Researcher: The target is a DNA breaking-rejoining protein from Rhizobiaceae, or possibly one domain of it: MVLVGQQATAADKTVVVKFKPGARSTTVKGSLRGYDGVTYVIGANAGQAMSILFSPKNSSCYFNVTAPGAEEALFNGSTTGNEFSANLDASGNYEAQVYLMRNAARRNETCQYSMTVEIGG

The starting design is a 74-residue minibinder: DDEDLIEDFQEFLEEVKENGQMAELADPDSPVARNFRRRFRRLRSRRMVRRILAFIRRNFSRRERRLILRVMRQ

Where do they meet?

Modeller: Every binding verdict here, like every structure, is computed rather than measured. The binder's acidic first helix lies against target M101, R102, N103, R106 and R107. Its third helix faces target S59, Y62, S78, T79 and T80. Binder F12 and V16, on the first helix, and Q21, on the second, converge on target T79.

Researcher: With the starting design as the incumbent, is a candidate carrying D8E and R42S a tighter or looser binder?

Modeller: Neither; predicted affinity is about the same. The longer E8 keeps the hydrogen bond to target S60 but loses the salt bridge to target R107. On the third helix, S42 gives up the bond to target S59, while binder N35 gains packing against target T80. The incumbent stays.

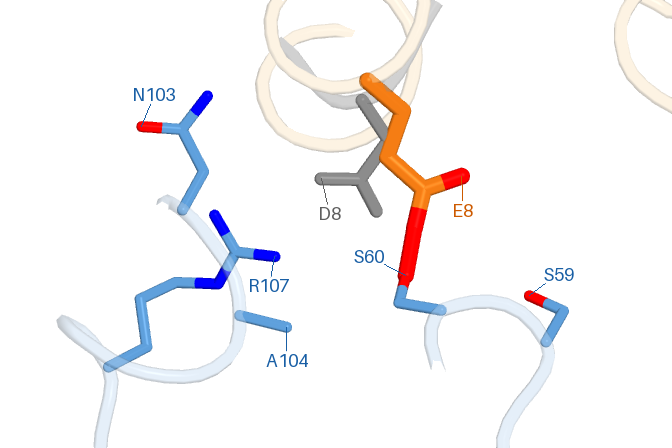
D8E near target S60 and R107, with the old side chain gray, the new one orange and target residues blue. Dashes in these pictures mark polar contacts in a single prediction; a bond that most other predictions lack is treated as absent in the text.

Researcher: True or false: V32Q would cost some binding.

Modeller: True, predicted binding falls. Binder V32, on the third helix, only grazes target T79 and T80. The glutamine candidate cannot be placed reliably, so its contacts offer no explanation.

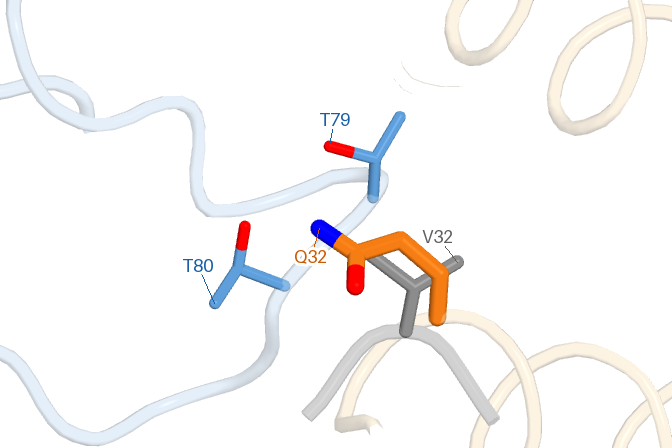
V32Q beside target T79 and T80.

Researcher: If E7T and E11Q were made, would binding suffer?

Modeller: No, it is expected to hold steady. Binder position 7 trades salt bridges with target R106 and R107 for hydrogen bonds to target N103. Q11, like the glutamate, rests against target M101 and R102 and bonds to N103, but loses the bond to R102's backbone. Binder D8 also releases target S60. The new bonds may offset these losses; neither mutation is kept.

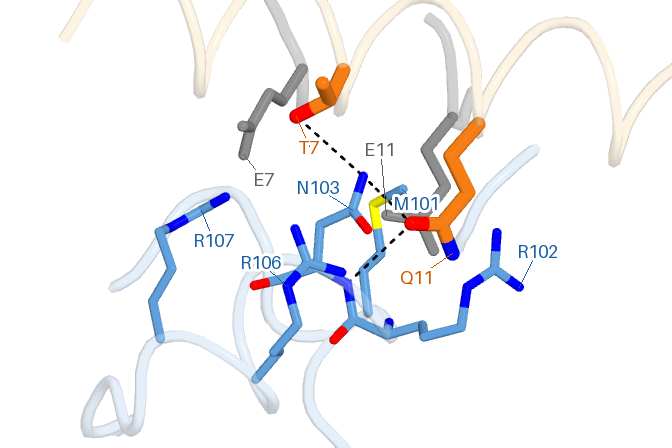
E7T and E11Q with target M101, R102, N103, R106 and R107.

Researcher: How does binding shift, if at all, with E11Q and E15Q?

Modeller: It shifts downward in the prediction. Binder E15 hydrogen-bonds to target S78 in the incumbent, and the candidate has no dependable pose. Since E11Q is tolerated alongside E7T, suspicion falls on E15Q or this particular pairing.

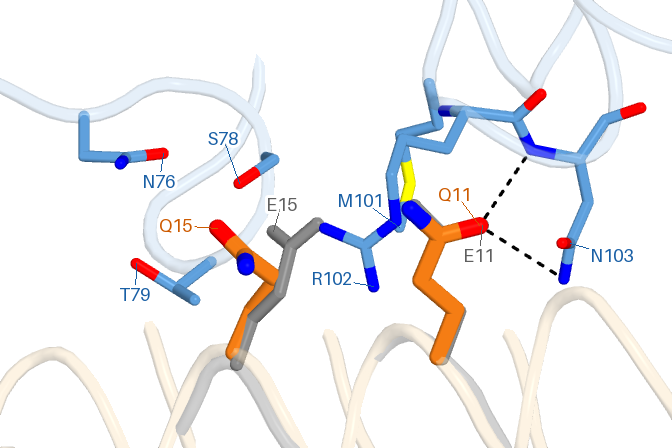
E11Q and E15Q with target S78, T79, R102 and N103.

Researcher: Could E7D with P31E cost the binder some of its grip?

Modeller: Yes, the modelled grip loosens. Aspartate shortens the acid that reaches target R106 and R107, while glutamate puts a charge where the third helix's P31 rests on target T80. Either could matter, but the new arrangement is uncertain.

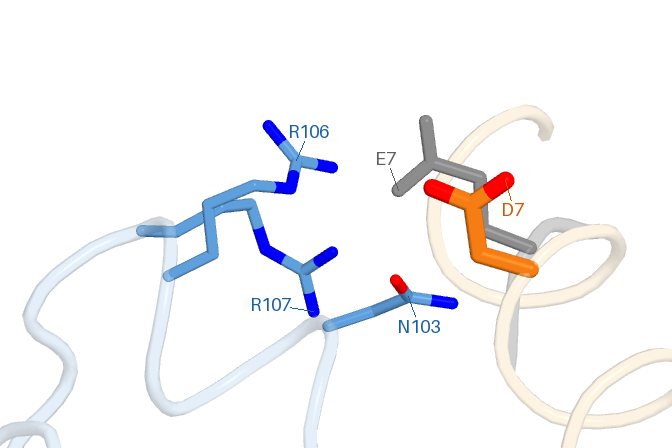
E7D near target N103, R106 and R107.

Researcher: Can D8R, E15L and V32L together be regarded as beneficial?

Modeller: No, they are predicted to be very detrimental, and no convincing complex emerges. Binder R8 may repel target R107, which D8 attracts, and L15 cannot make the side-chain hydrogen bond to target S78. The share due to V32L is unknown.

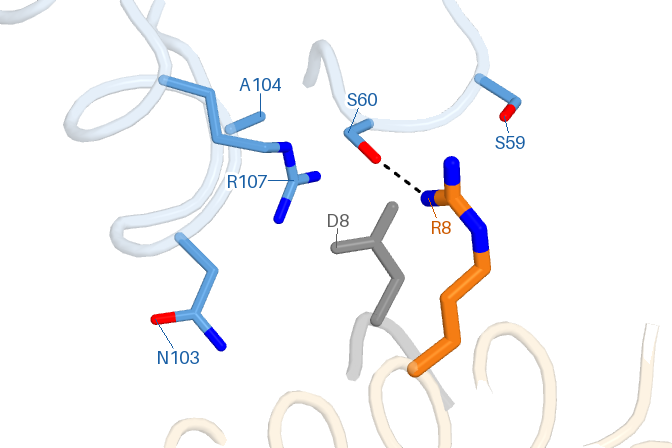
D8R near target S60, N103 and R107.

Researcher: Is a candidate with E11D, E14L and E15Q tighter or looser than the incumbent?

Modeller: Looser, by prediction. It shortens the side chain bonding to target R102 and N103, removes binder E14's salt bridge with target R102, and neutralizes the partner of target S78. With no trustworthy pose and the mutations bundled, the cause stays open.

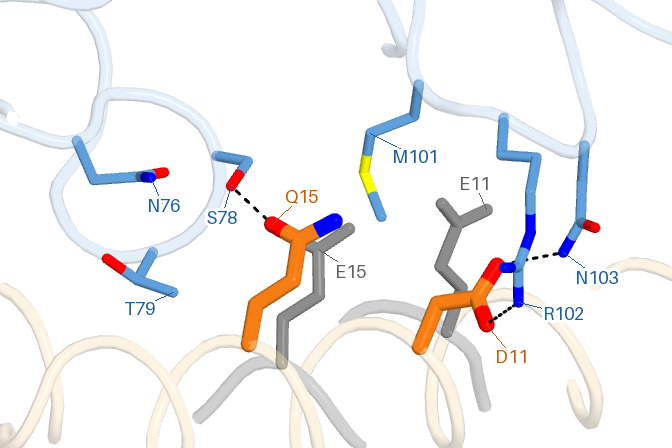
E11D and E15Q with target S78, M101, R102 and N103.

Researcher: True or false: N35H would cost some binding.

Modeller: False; predicted binding rises greatly. Binder N35, on the third helix, hydrogen-bonds to the backbone of target S78 and T79. Histidine keeps the S78 bond, gains one to target Y62, and nestles against target Y62, T79, T80 and G81. Its flat, polar ring probably fills this patch better than the smaller amide. Binder R39 also moves its backbone bond from target S78 to S59. This candidate becomes the incumbent.

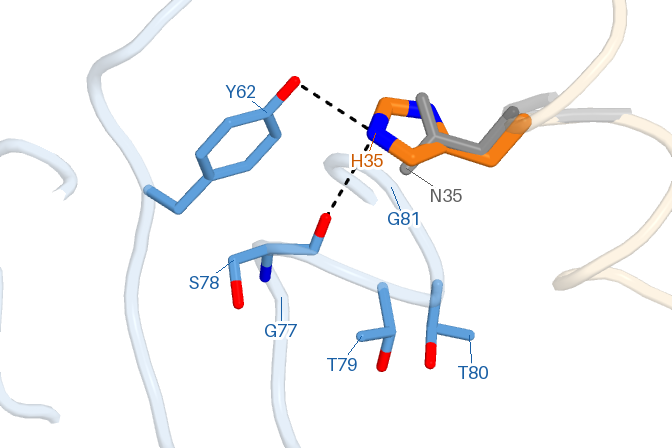
N35H among target Y62, S78, T79, T80 and G81.

Researcher: If H35R were made, would binding suffer?

Modeller: Yes, predicted binding suffers badly, and the pose becomes unreliable. Arginine can donate hydrogen bonds, but its long, charged side chain probably cannot reproduce the ring's fit against target Y62 and T79 through G81.

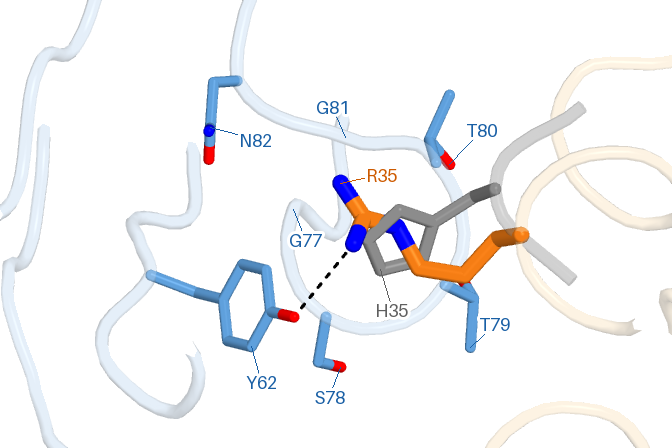
H35R among target Y62, T79, T80 and G81.

Researcher: How does binding shift with E11D, F12R and H35R?

Modeller: Sharply downward in the prediction, with no credible placement. Besides losing the histidine, the candidate shortens the acid reaching target N103 and puts a charge where binder F12 leans on target T79. H35R alone causes a large drop, so this says little about its companions.

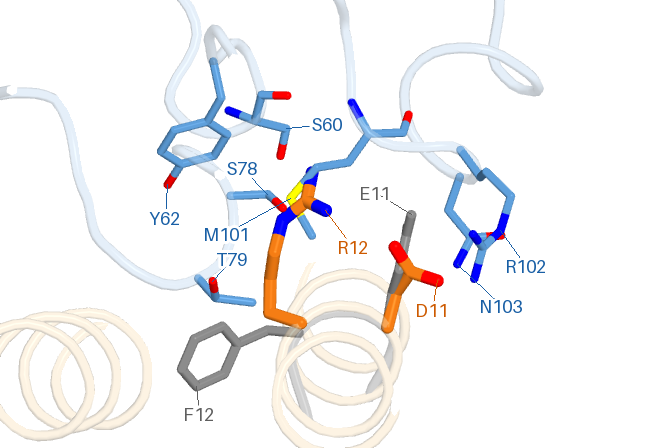
E11D and F12R, laid onto the earlier design's pose, near target T79, R102 and N103.

Researcher: Could D27N loosen the grip?

Modeller: No, the computed grip stays much as before. This binder loop position makes no lasting target contact as either acid or amide, so its charge seems unimportant. The incumbent is unchanged.

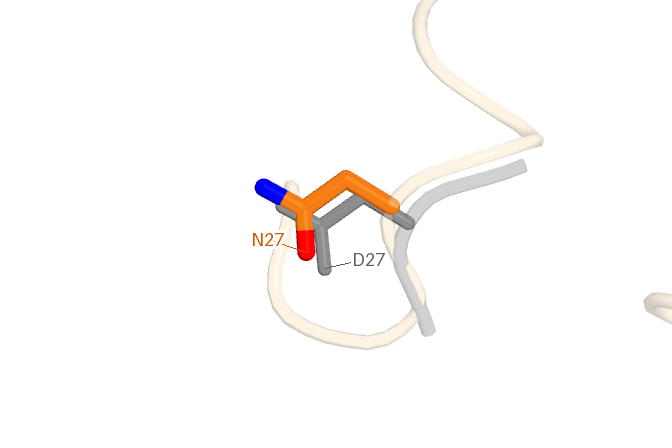
D27N, with no target residue close enough to draw.

Researcher: Can V16L with V32S be counted as beneficial?

Modeller: No, the pair is predicted to be inconsequential. Leucine preserves valine's nonpolar contact with target T79, and position 32 goes from a glancing touch to a hydrogen bond with that threonine's backbone. A new bond need not pay, since polar groups give up water to form it. Neither mutation is kept.

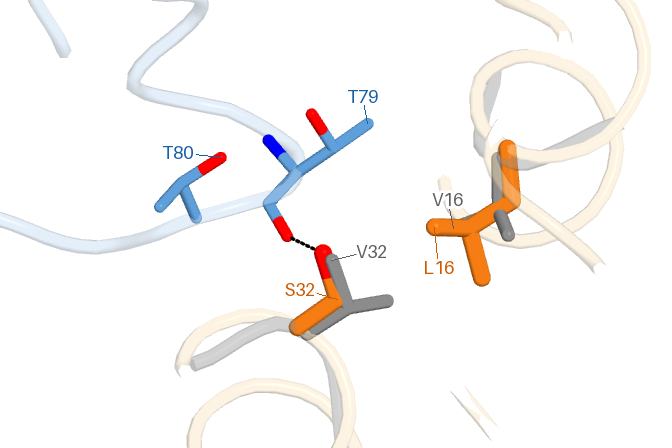
V16L and V32S beside target T79 and T80.

Researcher: Do E7V, E11K and Q21V make a tighter or looser binder?

Modeller: A far looser one, as modelled, with no reliable pose. The valines cannot supply E7's salt bridges to target R106 and R107 or Q21's hydrogen bond to target T79. Lysine brings positive charge toward target R102. Any of these could contribute.

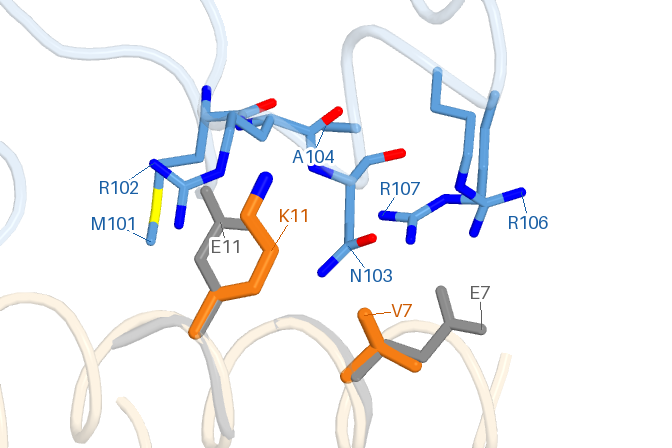
E7V and E11K, laid onto the earlier design's pose, near target R102, N103, R106 and R107.

Researcher: True or false: P31S would cost some binding.

Modeller: False; predicted binding is retained. Serine sits against target T80 as proline does, suggesting that this contact does not need the ring. The incumbent keeps P31.

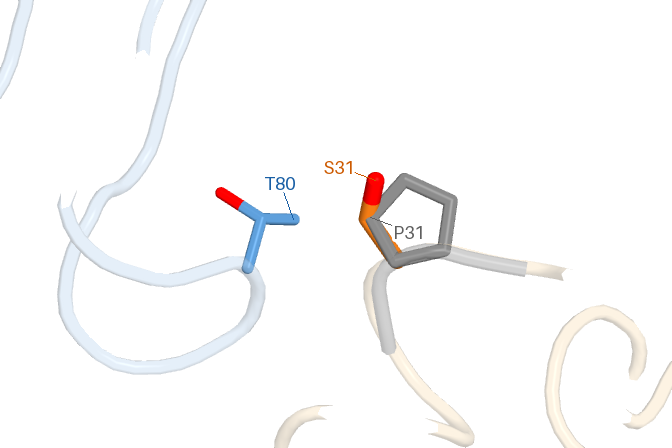
P31S beside target T80.

Researcher: Would binding suffer with V16Q?

Modeller: Yes, it is expected to suffer severely. Glutamine still touches target T79, but binder F12 and Q21 lose their contacts there, and binder E15 loses target S78. New contacts from binder N19 to target N76 and T79, and from binder E7 to target N103, do not compensate. Given that leucine is tolerated alongside V32S, polarity probably unsettles this cluster more than size does.

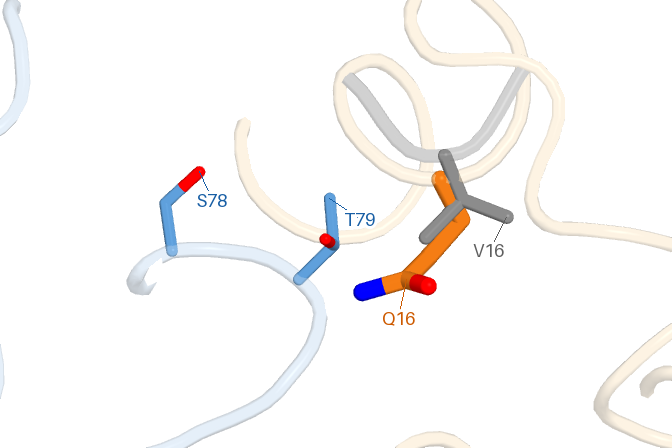
V16Q beside target S78 and T79.

Researcher: Which way, if any, does binding move with E7K and E11N?

Modeller: Steeply downward in the prediction. K7 has a backbone hydrogen bond with target N103 but no salt bridges to target R106 and R107, which it may repel. The shorter N11 touches target M101 and bonds to R102, yet loses glutamate's bonds to target N103. Both charge and reach may matter.

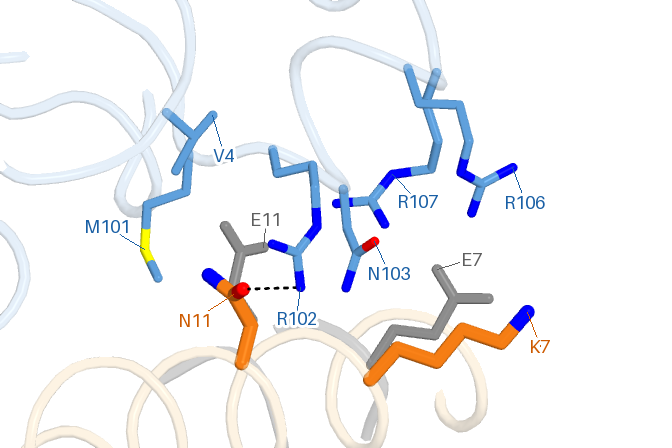
E7K and E11N with target M101, R102, N103, R106 and R107.

Researcher: Could D4N, E7D and R39N cost the binder some grip?

Modeller: No, the modelled grip tightens. On the first helix, N4 still lies against target R107, losing the salt bridge but also the like-charge encounter with target E109. D7 exchanges its salt bridges and packing for a backbone hydrogen bond with target N103. N39 merely brushes target Y62, where arginine bonds to target S59, S60 and Y62. Relief of repulsion may help, but the contacts do not fully explain the gain. All three mutations enter the incumbent.

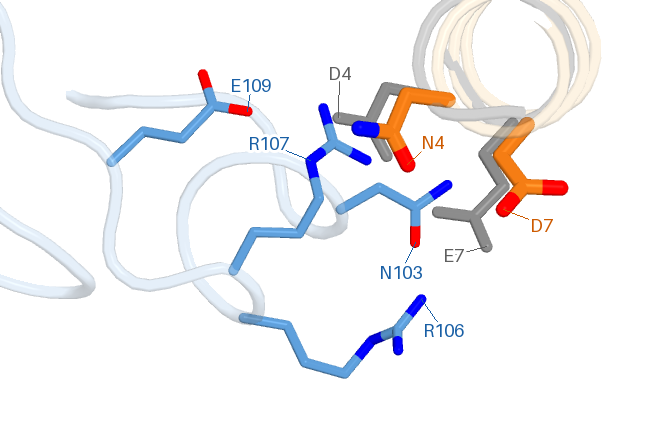
D4N and E7D with target N103, R106, R107 and E109.

Researcher: Can N19D with R38V be regarded as beneficial?

Modeller: No, predicted binding hardly changes. Position 19, on the first helix, goes from skimming target N76 and T79 to hydrogen-bonding with N76, while V38 drops arginine's now faint contact with target T80 and G81. Binder E15 switches from target S78 to N76 and T79, and binder H35 loses its bond to target S78. The incumbent stands.

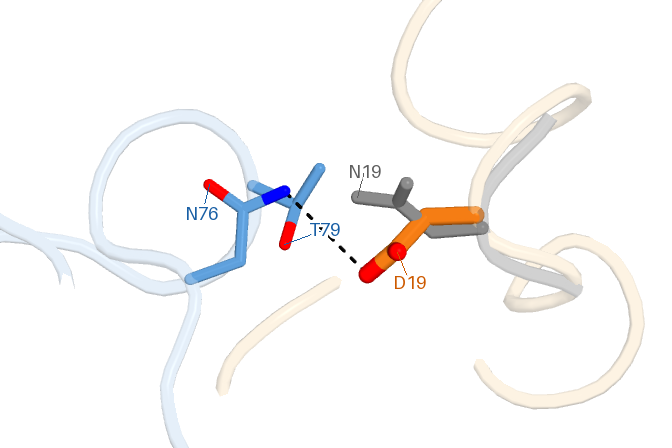
N19D beside target N76 and T79.

Researcher: Is a candidate with N19Q and A23D tighter or looser?

Modeller: Tighter, by prediction. The longer Q19 settles against target N76, which asparagine only skims. Position 23, on the second helix, has no stable target contact before or after. Binder E15 and H35 rearrange as in the previous candidate, so that shift alone seems insufficient. Glutamine's packing is a plausible cause, though A23D could act indirectly. Both are kept.

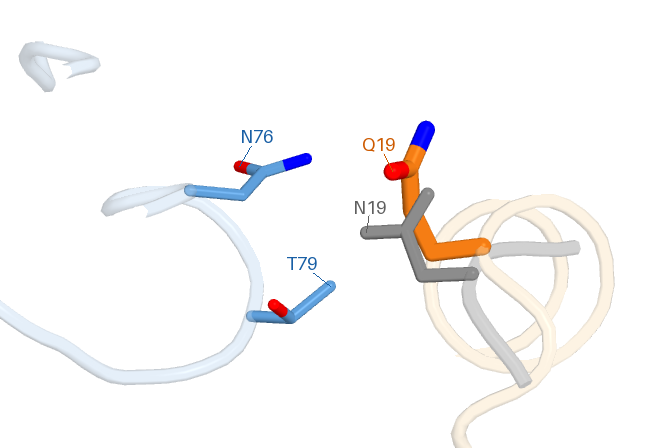
N19Q beside target N76 and T79.

Researcher: Which design is best overall?

Modeller: The one carrying D4N, E7D, N19Q, A23D, N35H and R39N, predicted to bind far better than the start: DDENLIDDFQEFLEEVKEQGQMDELADPDSPVARHFRRNFRRLRSRRMVRRILAFIRRNFSRRERRLILRVMRQ

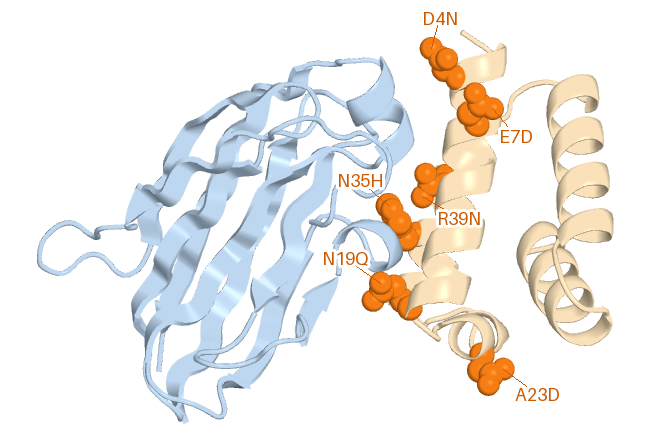
The final complex, with the target pale blue, the binder pale orange and side chains that differ from the start as orange spheres.

Researcher: What does this target want from a binder?

Modeller: The predictions most clearly favor histidine at binder position 35, packing and hydrogen-bonding against target Y62. Around target T79 they favor nonpolar side chains at binder 12 and 16, with Q21 supplying a hydrogen bond, while binder E15 and Q19 engage target N76. Proline or serine at binder 31 suits target T80.

On the target's basic patch, the best design keeps binder D8 for target S60 and R107, and a long polar side chain, E11, for target M101 through N103. The evidence here comes from combined mutations, and it suggests that not every salt bridge is needed: binder N4 and D7 do well together with N39.

The predictions disfavor arginine at binder 35 and glutamine at 16 or 32. Less certainly, they argue against replacing binder E15, shortening binder E11, or placing positive charge at binder 7, 8 or 11, opposite the target's arginines.